Designing a nanobody against a Haloferax luciferase domain-containing protein

Starting nanobody: QVQLQESGGGLVAAGGSLRLSCAASGNTSNISITGWYRQAPGKERELVASIDTLDGTYYADSVKGRFTISRDNAKNTVYLAMASLKPEDTAVYYCAAEELYESPDDEADLKYTMYWGQGTQVTVSS

Target, a luciferase domain-containing protein from Haloferax: MTAAIDRIVSRVLRWPGVETEPHRFGGTEFVVAGKEIGHVHDTGLVDLAITKRARDIIITDGLADAHHILPNSAWVSYRVRGERDITGAMRLLRLAYLWRLSALRRRGLDLDPTFDADRELRRLDLPAELDTLVRDTFGDALNRQAYA

Predicted structure:
């Protein structure tokens, strides 16, 4: 349990622009440019948010569950019980990170100029409906280049 | 509103056991996590153990293997069973709970309120 959580935290921390802060009752919040993209509780529960449309598809595809307290929110919950759950947690956190990156790029902030959105989305290997939603809503912003 | 009432503290010899109780009252439907903090004289308050709504648990390294947190949902009560107590465990123990609610203006933002009990003294004599 602790080893899996530590691995998730260390991997997410390497992503450009990610900072960590303590979470209430033990855990780690992941913050990008002043906004939390998700957190992992020391109990093994990972919570993250994207949009309510993405939440609905994520839940329907069986990738995560509705938030453990506020199921109507944009947040989803994913349980890490051991190392076999790391890949699923990382995939979801990466998606929340890409959503945050897209918002920053719309404002002209490019945290990772080497980022290739098509390569990233292929690597995520999302189920078809979620992949379509992500490409339709994130893709244009993720593919924009600064011309200055 | 949520109120938390601790009980079960007291004086115990080293190696002994105690069980703390935290009874919650009021509207507890949005409590996401409940736990125990402790504060020894002259020290900062520290998290001891917590339990989430899916029965995931966390323990500080100093208490692992000696303390057990559990929940009885029918009684809205969280317990901390403390065994093999040491003088270093002497502190005021506080029950704490987090209530979550949606931000009305940002679907990706949640707000929270922390509730605290009044504390119960645990003293472990050497």
């Amino acid at each position: 349990m602790t080893a899996a959580i530590d691995r998730i935290v260390s991997r997410v921390l390497r992503w450009p622009g990610v900072e960590t802060e303590p979470h209430r009752f033990g855990g780690t919040e992941f913050v990008v440019a002043g906004k939390e993209i998700g957190h992992v509780h020391d109990t093994g529960l990972v919570d993250l948010a994207i949009t309510k449309r993405a939440r609905d598809i994520i839940i329907t595809d069986g990738l995560a569950d509705a938030h453990h307290i506020l199921p109507n929110s944009a947040w989803v919950s994913y349980r890490v019980r051991g190392e076999r759950d790391i890949t699923g947690a990382m995939r979801l956190l990466r998606l929340a990170y890409l959503w945050r990156l897209s918002a920053l790029r719309r404002r002209g902030l490019d945290l990772d100029p080497t980022f290739d959105a098509d390569r990233e989305l292929r690597r995520l290997d999302l189920p078809a409906e979620l992949d379509t939603l992500v490409r339709d809503t994130f893709g244009d912003a993720l593919n924009r280049q600064a011309y200055a | 509103q949520v109120q938390l009432q601790e009980s079960g503290g007291g004086l115990v010899a080293a190696g002994g056991s105690l069980r703390l109780s935290c009874a919650a009252s009021g509207n507890t439907s949005n409590i996401s996590i409940t736990g125990w903090y402790r504060q020894a004289p002259g020290k900062e308050r520290e998290l001891v153990a917590s339990i989430d709504t899916l029965d995931g648990t966390y323990y500080a390294d100093s208490v692992k293997g000696r303390f057990t947190i559990s929940r009885d949902n029918a009684k809205n009560t969280v317990y901390l069973a403390m065994a093999s107590l040491k003088p270093e465990d002497t502190a005021v123990y506080y029950c704490a709970a987090e209530e979550l609610y949606e931000s009305p203006d940002d679907e990706a933002d949640l707000k929270y309120t922390m509730y605290w009990g009044q504390g119960t003294q645990v003293t472990v004599s050497s």

The starting binder surrounds target Phe25 with Ile33, Tyr37, Leu47, Ser50, Ala96, Glu98 and Met114. Its CDR1 and CDR2 loops meet target His68 and Ile69, while CDR3 reaches Leu70 and Trp75. Binder Asp52, Glu98 and Asp106 form salt bridges with target Arg79, Arg24 and Lys35, respectively. Numbering runs sequentially along each chain, without an antibody scheme.

All structures and binding outcomes here are computed predictions, not laboratory measurements. Each step makes replacements in the running best, initially the starting design, and is compared with it.

1. Does Ser32→Thr + Ser50→Glu compromise predicted recognition of the target? Result: Yes, severely. Ser32 in CDR1 lies against target Ile69, and Ser50 in CDR2 hydrogen-bonds to the backbone of target Phe25. The variant cannot be placed reliably. A longer, charged glutamate may fit poorly beside that ring, though threonine could also contribute.

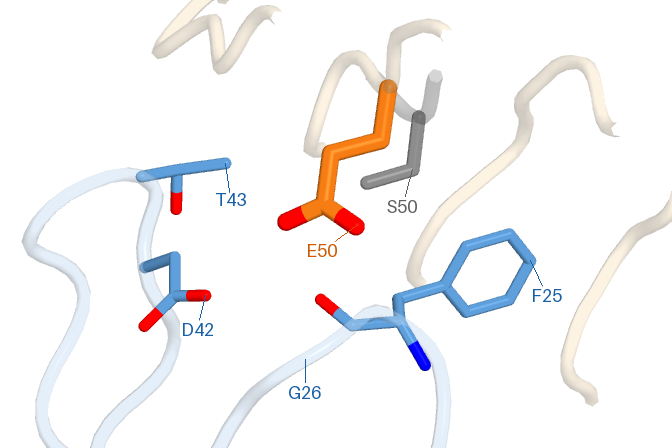
Ser50→Glu near target Phe25 and Asp42, with the old side chain gray, the new one orange and target residues blue. Throughout, dashed lines are the polar contacts of just the one model drawn; the discussion ignores those that don't recur across predictions.

2. Evaluate Leu54→Thr + Tyr58→His + Glu107→Asp: is the predicted binding better, worse or equivalent? Result: Better. In CDR2, position 54 trades packing on target His68 for a hydrogen bond to Arg79, and His58 touches target Thr43 as well as Asp42. In CDR3, Asp107 gives up target Ala74 but forms a salt bridge with Lys52. The new polar pairings may help, and all three replacements carry forward.

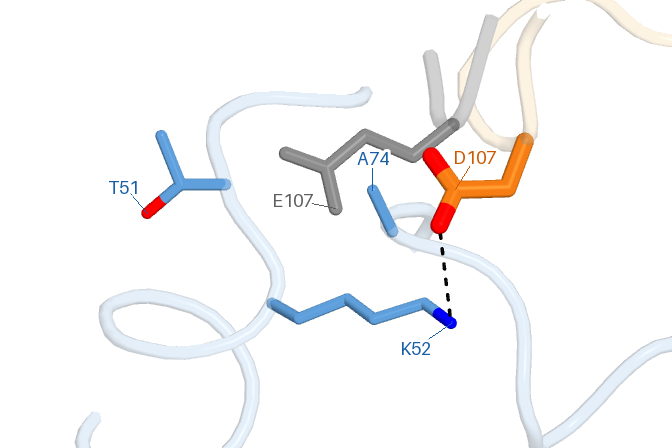
Glu107→Asp beside target Lys52 and Ala74.

3. Does Ser32→Tyr improve predicted binding? Result: No, it makes it worse. The CDR1 serine only grazes target His68 and Ile69, whereas tyrosine packs against His41, Leu45, His67 and Ile69 and hydrogen-bonds to Asp47. Binder Asp52 and Thr53 also gain packing, while Leu100 loses target Ile69. The added contacts leave the decline unexplained, and serine stays.

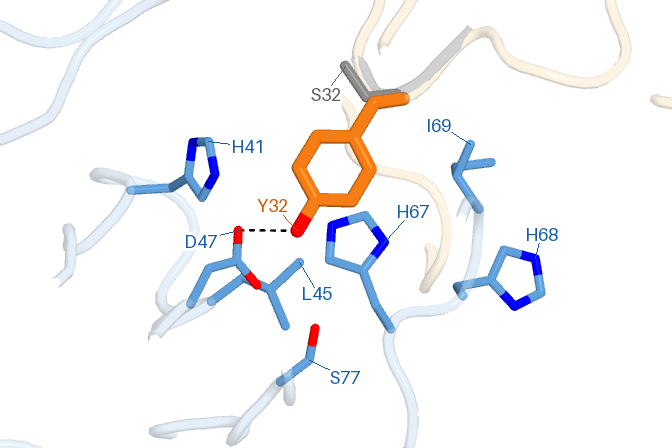
Ser32→Tyr among target His41, Leu45, Asp47, His67 and Ile69.

4. Is recognition predicted to suffer with Gly35→Met + Met114→Trp? Result: Yes, greatly. Gly35 in CDR1 brushes target Phe25, and Met114 in CDR3 packs against it. No dependable binding pose emerges. Both replacements add bulk, which may crowd the space that receives the ring.

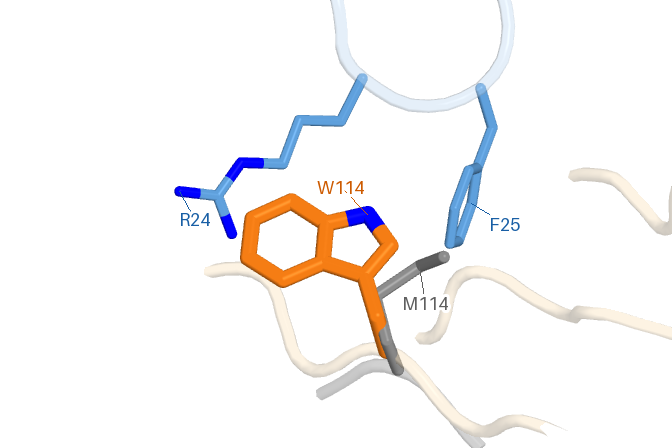
Met114→Trp beside target Arg24 and Phe25.

5. Evaluate Ile33→Asn + Ala97→Gly + Tyr112→Gly: a better, worse or equivalent binder in the model? Result: Much worse. Asn33 in CDR1 still meets target Phe25, and position 97 in CDR3 still skims it. Gly112 exchanges packing on target Arg24 for a backbone hydrogen bond. Elsewhere, hydrogen bonds to target His68 and Ser73 disappear, as does packing on Lys52. Reduced nonpolar cover and a floppier CDR3 are plausible causes.

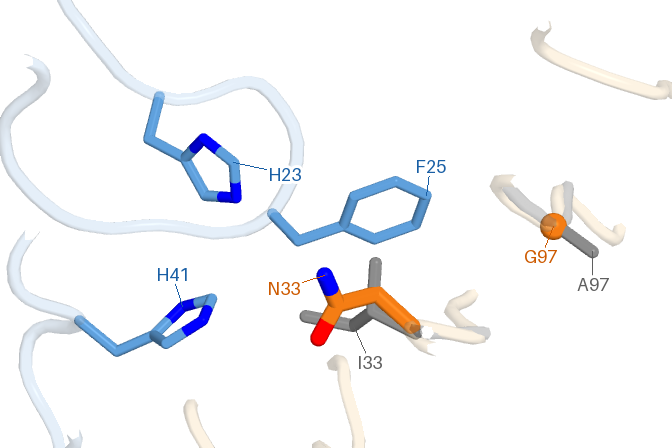
Ile33→Asn + Ala97→Gly near target Phe25 and His41, with the old binder laid onto the new pose.

6. Is Thr54→Gly expected to improve binding? Result: Yes. This CDR2 position gives up its hydrogen bond to target Arg79 and now scarcely reaches it. The contacts do not account for the gain, although glycine may let the loop turn more easily. Gly54 joins the running best.

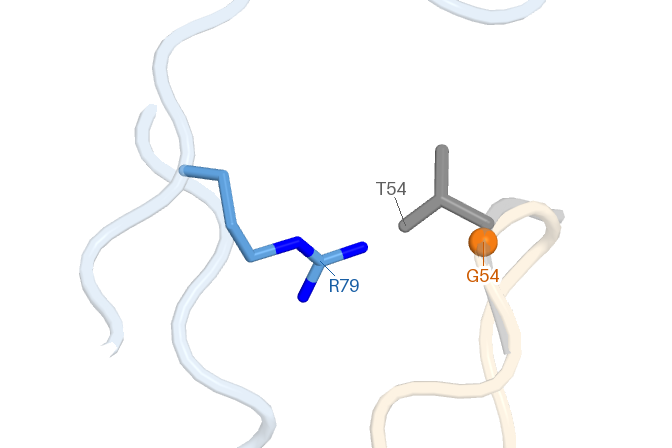
Thr54→Gly next to target Arg79.

7. Does Asp52→Glu + Leu100→Tyr compromise modelled recognition? Result: Yes, badly. Asp52 in CDR2 hydrogen-bonds to target Thr43 and pairs with Arg79, while Leu100 in CDR3 rests on target Ile69. The variant's placement is uncertain. Glutamate keeps the charge but lengthens the reach, and tyrosine needs more room, so either could spoil a close fit.

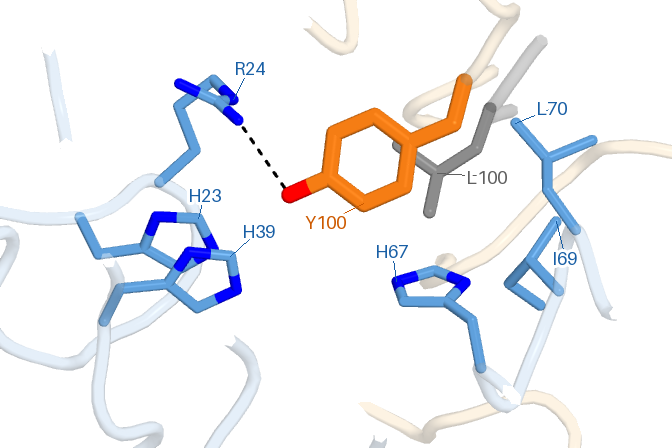
Leu100→Tyr near target His67, Ile69 and Leu70.

8. Evaluate Leu100→Asp + Tyr112→Met: better, worse or equivalent predicted binding? Result: Far worse. These CDR3 positions pack on target Ile69 and Arg24, respectively, and no trustworthy pose remains after the change. Aspartate is a poor partner for a nonpolar side chain, and methionine lacks a flat face for arginine to lie against. Either might matter.

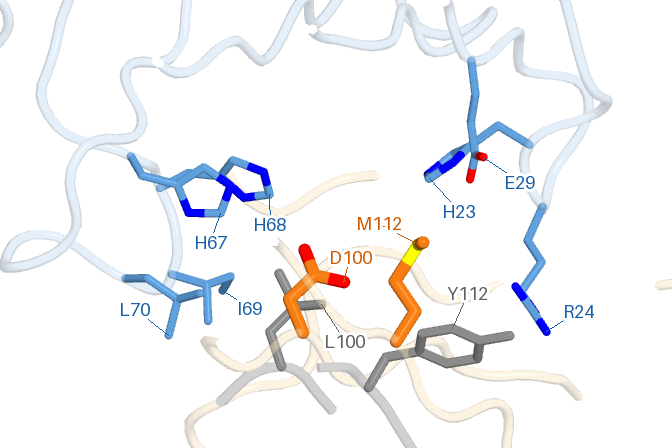
Leu100→Asp + Tyr112→Met near target Arg24, Ile69 and Leu70.

9. Does Asp109→Thr improve computed binding? Result: No, it is roughly neutral. The CDR3 aspartate has only glancing contact with target Trp75, and threonine similarly grazes Trp75 and Lys35. Binder Leu110 loses its packing on target Leu70. Side chain 109 appears peripheral, and the running best keeps aspartate.

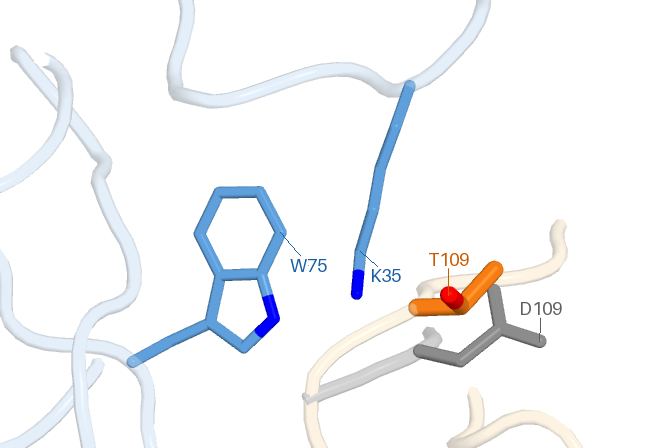
Asp109→Thr near target Lys35 and Trp75.

10. Does Ile33→Asp + Gly35→Met + Glu102→His impair predicted recognition? Result: Yes, sharply. In CDR1, Ile33 packs on target Phe25 and His41, with Gly35 close to Phe25. Glu102 in CDR3 touches target Leu70 and hydrogen-bonds to the Ser73 backbone. The variant has no credible pose. Charge and bulk beside Phe25 are suspects, but histidine's effect cannot be separated.

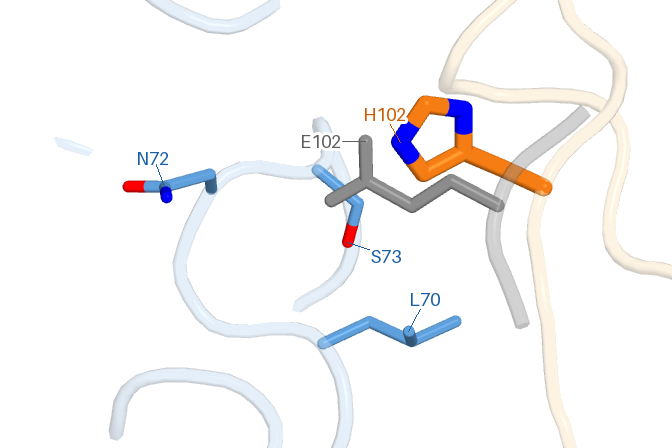
Glu102→His beside target Leu70, Asn72 and Ser73.

11. Evaluate Asn30→Asp + Tyr112→Leu: is the binder expected to be better, worse or equivalent? Result: Much worse. Asn30 in CDR1 leans on target Ile69, and Tyr112 in CDR3 on target Arg24. The new complex cannot be modelled with confidence. A charge beside isoleucine, or the missing ring beside arginine, could be responsible.

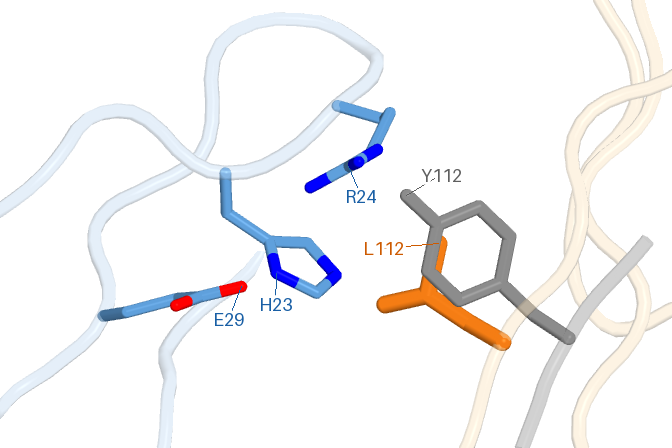
Tyr112→Leu near target His23, Arg24 and Glu29.

12. Does Ser32→Tyr + Thr53→Ile improve predicted binding? Result: Yes. Where serine meets just target Ile69, Tyr32 packs on Leu45, Asp47, His67 and Ile69 and hydrogen-bonds to Asp47, His67 and Ser77. Ile53 in CDR2 swaps a hydrogen bond to target His68 for packing on it, and keeps Ile69. Binder Asp107 loses its salt bridge to target Lys52. Given step 3, tyrosine's value seems to depend on its surroundings, which now include Ile53 and Gly54. Both replacements carry forward.

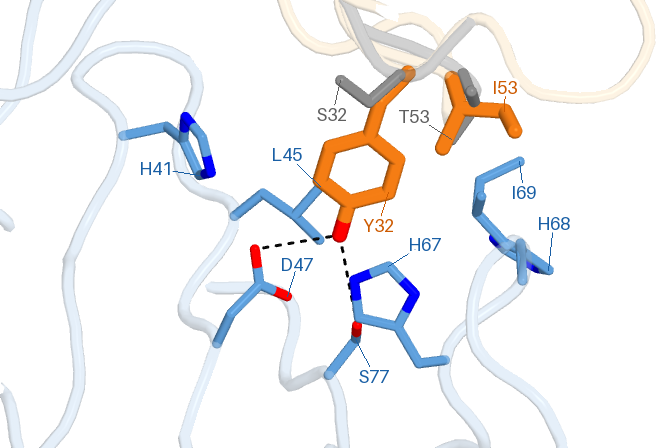
Ser32→Tyr + Thr53→Ile against target Asp47, His67, His68, Ile69 and Ser77.

13. Is modelled recognition compromised by Ile33→Pro + Asp52→Asn + Asp107→Glu? Result: Yes, heavily. Ile33 covers target Phe25 and His41, Asp52 pairs with target Arg79, and Asp107 meets target Lys52 and the Ala74 backbone. No reliable pose is found. Proline may distort CDR1, and asparagine cannot form the salt bridge. Glu107 merely restores the starting residue, though its share is unknown.

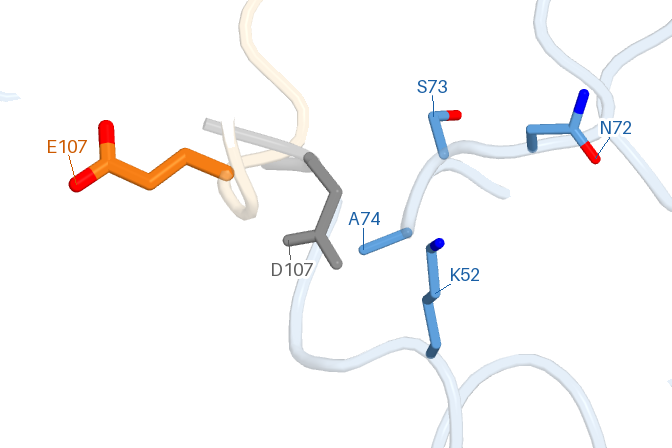
Asp107→Glu near target Lys52 and Ala74, with the variant laid onto the earlier design's pose.

14. Evaluate Asp52→Ser + Tyr101→Arg: better, worse or equivalent in the prediction? Result: Far worse. Asp52 engages target Thr43, Leu45 and Arg79, whereas Tyr101 in CDR3 only brushes target Leu70. The variant's position is unresolved. Serine's lack of charge and reach is the more obvious explanation, but the arginine is not tested alone.

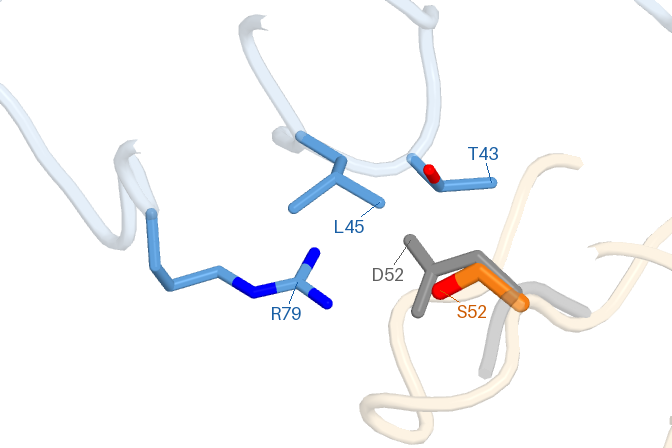
Asp52→Ser near target Thr43, Leu45 and Arg79, with the variant laid onto the earlier design's pose.

15. Is binding predicted to improve with Asp107→Trp + Ala108→Tyr + Leu110→Trp? Result: No, it becomes much worse. In CDR3, position 107 loses target Lys52 and Ala74 and finds no stable partner. Position 108 goes from light contact to a backbone hydrogen bond with target Trp75. Trp110 keeps target Leu70 and Trp75 and adds His39 and His67. Despite these gains, the bulky rings may strain the loop.

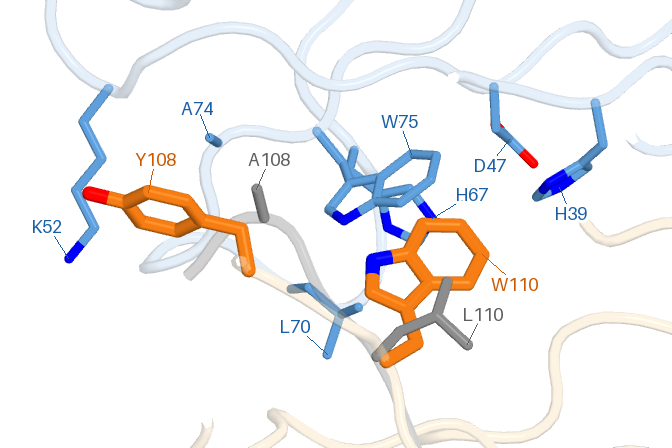
Ala108→Tyr + Leu110→Trp near target His39, His67, Leu70 and Trp75.

16. Does Glu98→Gln + Tyr112→Thr compromise computed recognition? Result: Yes, greatly. In CDR3, Gln98 keeps target Phe25 but loses both packing and the salt bridge with Arg24. Thr112 hydrogen-bonds to that arginine instead of packing on it, and binder Tyr32 gains target His41. A hydrogen bond seems a poor substitute for holding Arg24 with both a charge and a ring.

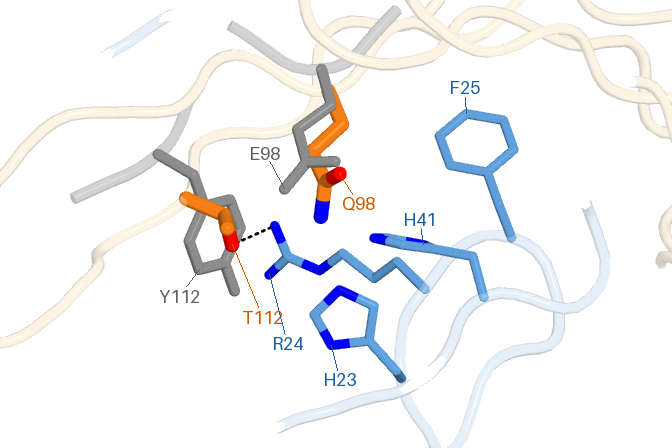
Glu98→Gln + Tyr112→Thr beside target Arg24 and Phe25.

17. Evaluate Ile33→Glu + Ile53→Thr + Ala97→Leu: a better, worse or equivalent predicted binder? Result: Much worse. Glu33 still touches target Phe25 and now hydrogen-bonds to His41, Thr53 regains its bond to target His68, and Leu97 stays marginal to Phe25. Binder Tyr32 gains target His41 but loses its bonds to His67 and Ser77. Binder Leu100 leaves target Ile69, while Asp107 recovers its salt bridge. Charge beside Phe25 and a shifted Tyr32 may outweigh the gains.

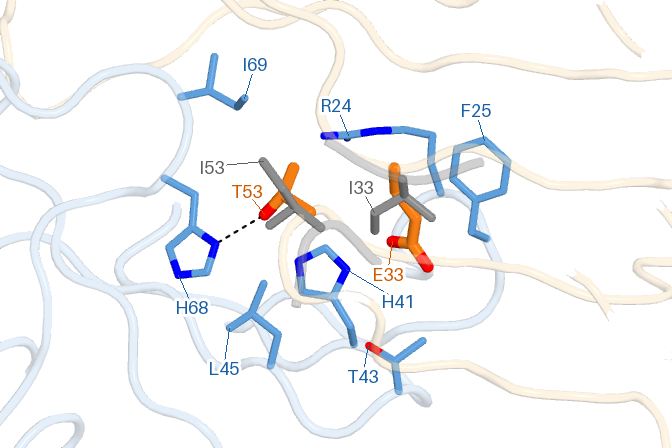
Ile33→Glu + Ile53→Thr near target Phe25, His41, His68 and Ile69.

The overall best comes from step 12 and carries Ser32→Tyr + Thr53→Ile + Leu54→Gly + Tyr58→His + Glu107→Asp. It is predicted to bind far better than the start, with a confidently modelled interface.

Final sequence: QVQLQESGGGLVAAGGSLRLSCAASGNTSNIYITGWYRQAPGKERELVASIDIGDGTHYADSVKGRFTISRDNAKNTVYLAMASLKPEDTAVYYCAAEELYESPDDDADLKYTMYWGQGTQVTVSS

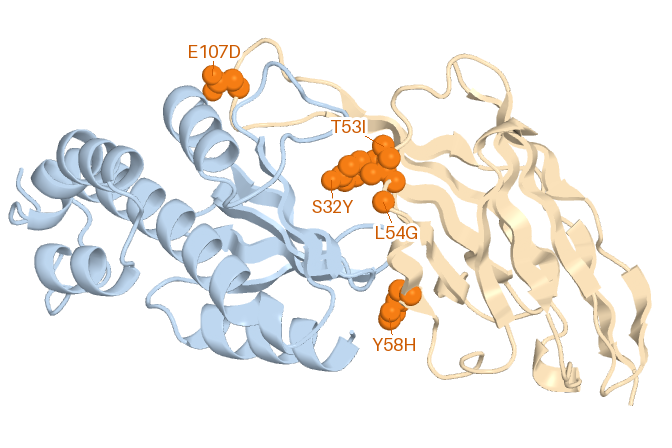
The final complex, with the target pale blue, the binder pale orange and side chains that differ from the start as orange spheres.

The predictions favor a largely nonpolar cradle for target Phe25, built from binder Ile33, Tyr37, Leu47 and Met114, with small residues at 35, 50 and 96. They favor acidic Asp52 against target Arg79, and Glu98 with aromatic Tyr112 against target Arg24. Around target His67 to Leu70, they favor Tyr32 together with Ile53, glycine at 54 and the original leucines at 100 and 110. The best design also holds His58 against target Asp42 and Thr43, and Asp106 and Asp107 near target Lys35 and Lys52.

They disfavor added bulk or charge around Phe25, replacing binder Ile33, Asp52 or Tyr112, and loading positions 107, 108 and 110 with large rings. These warnings come from combined replacements, so individual blame is uncertain. Extra contacts alone do not ensure better predicted binding.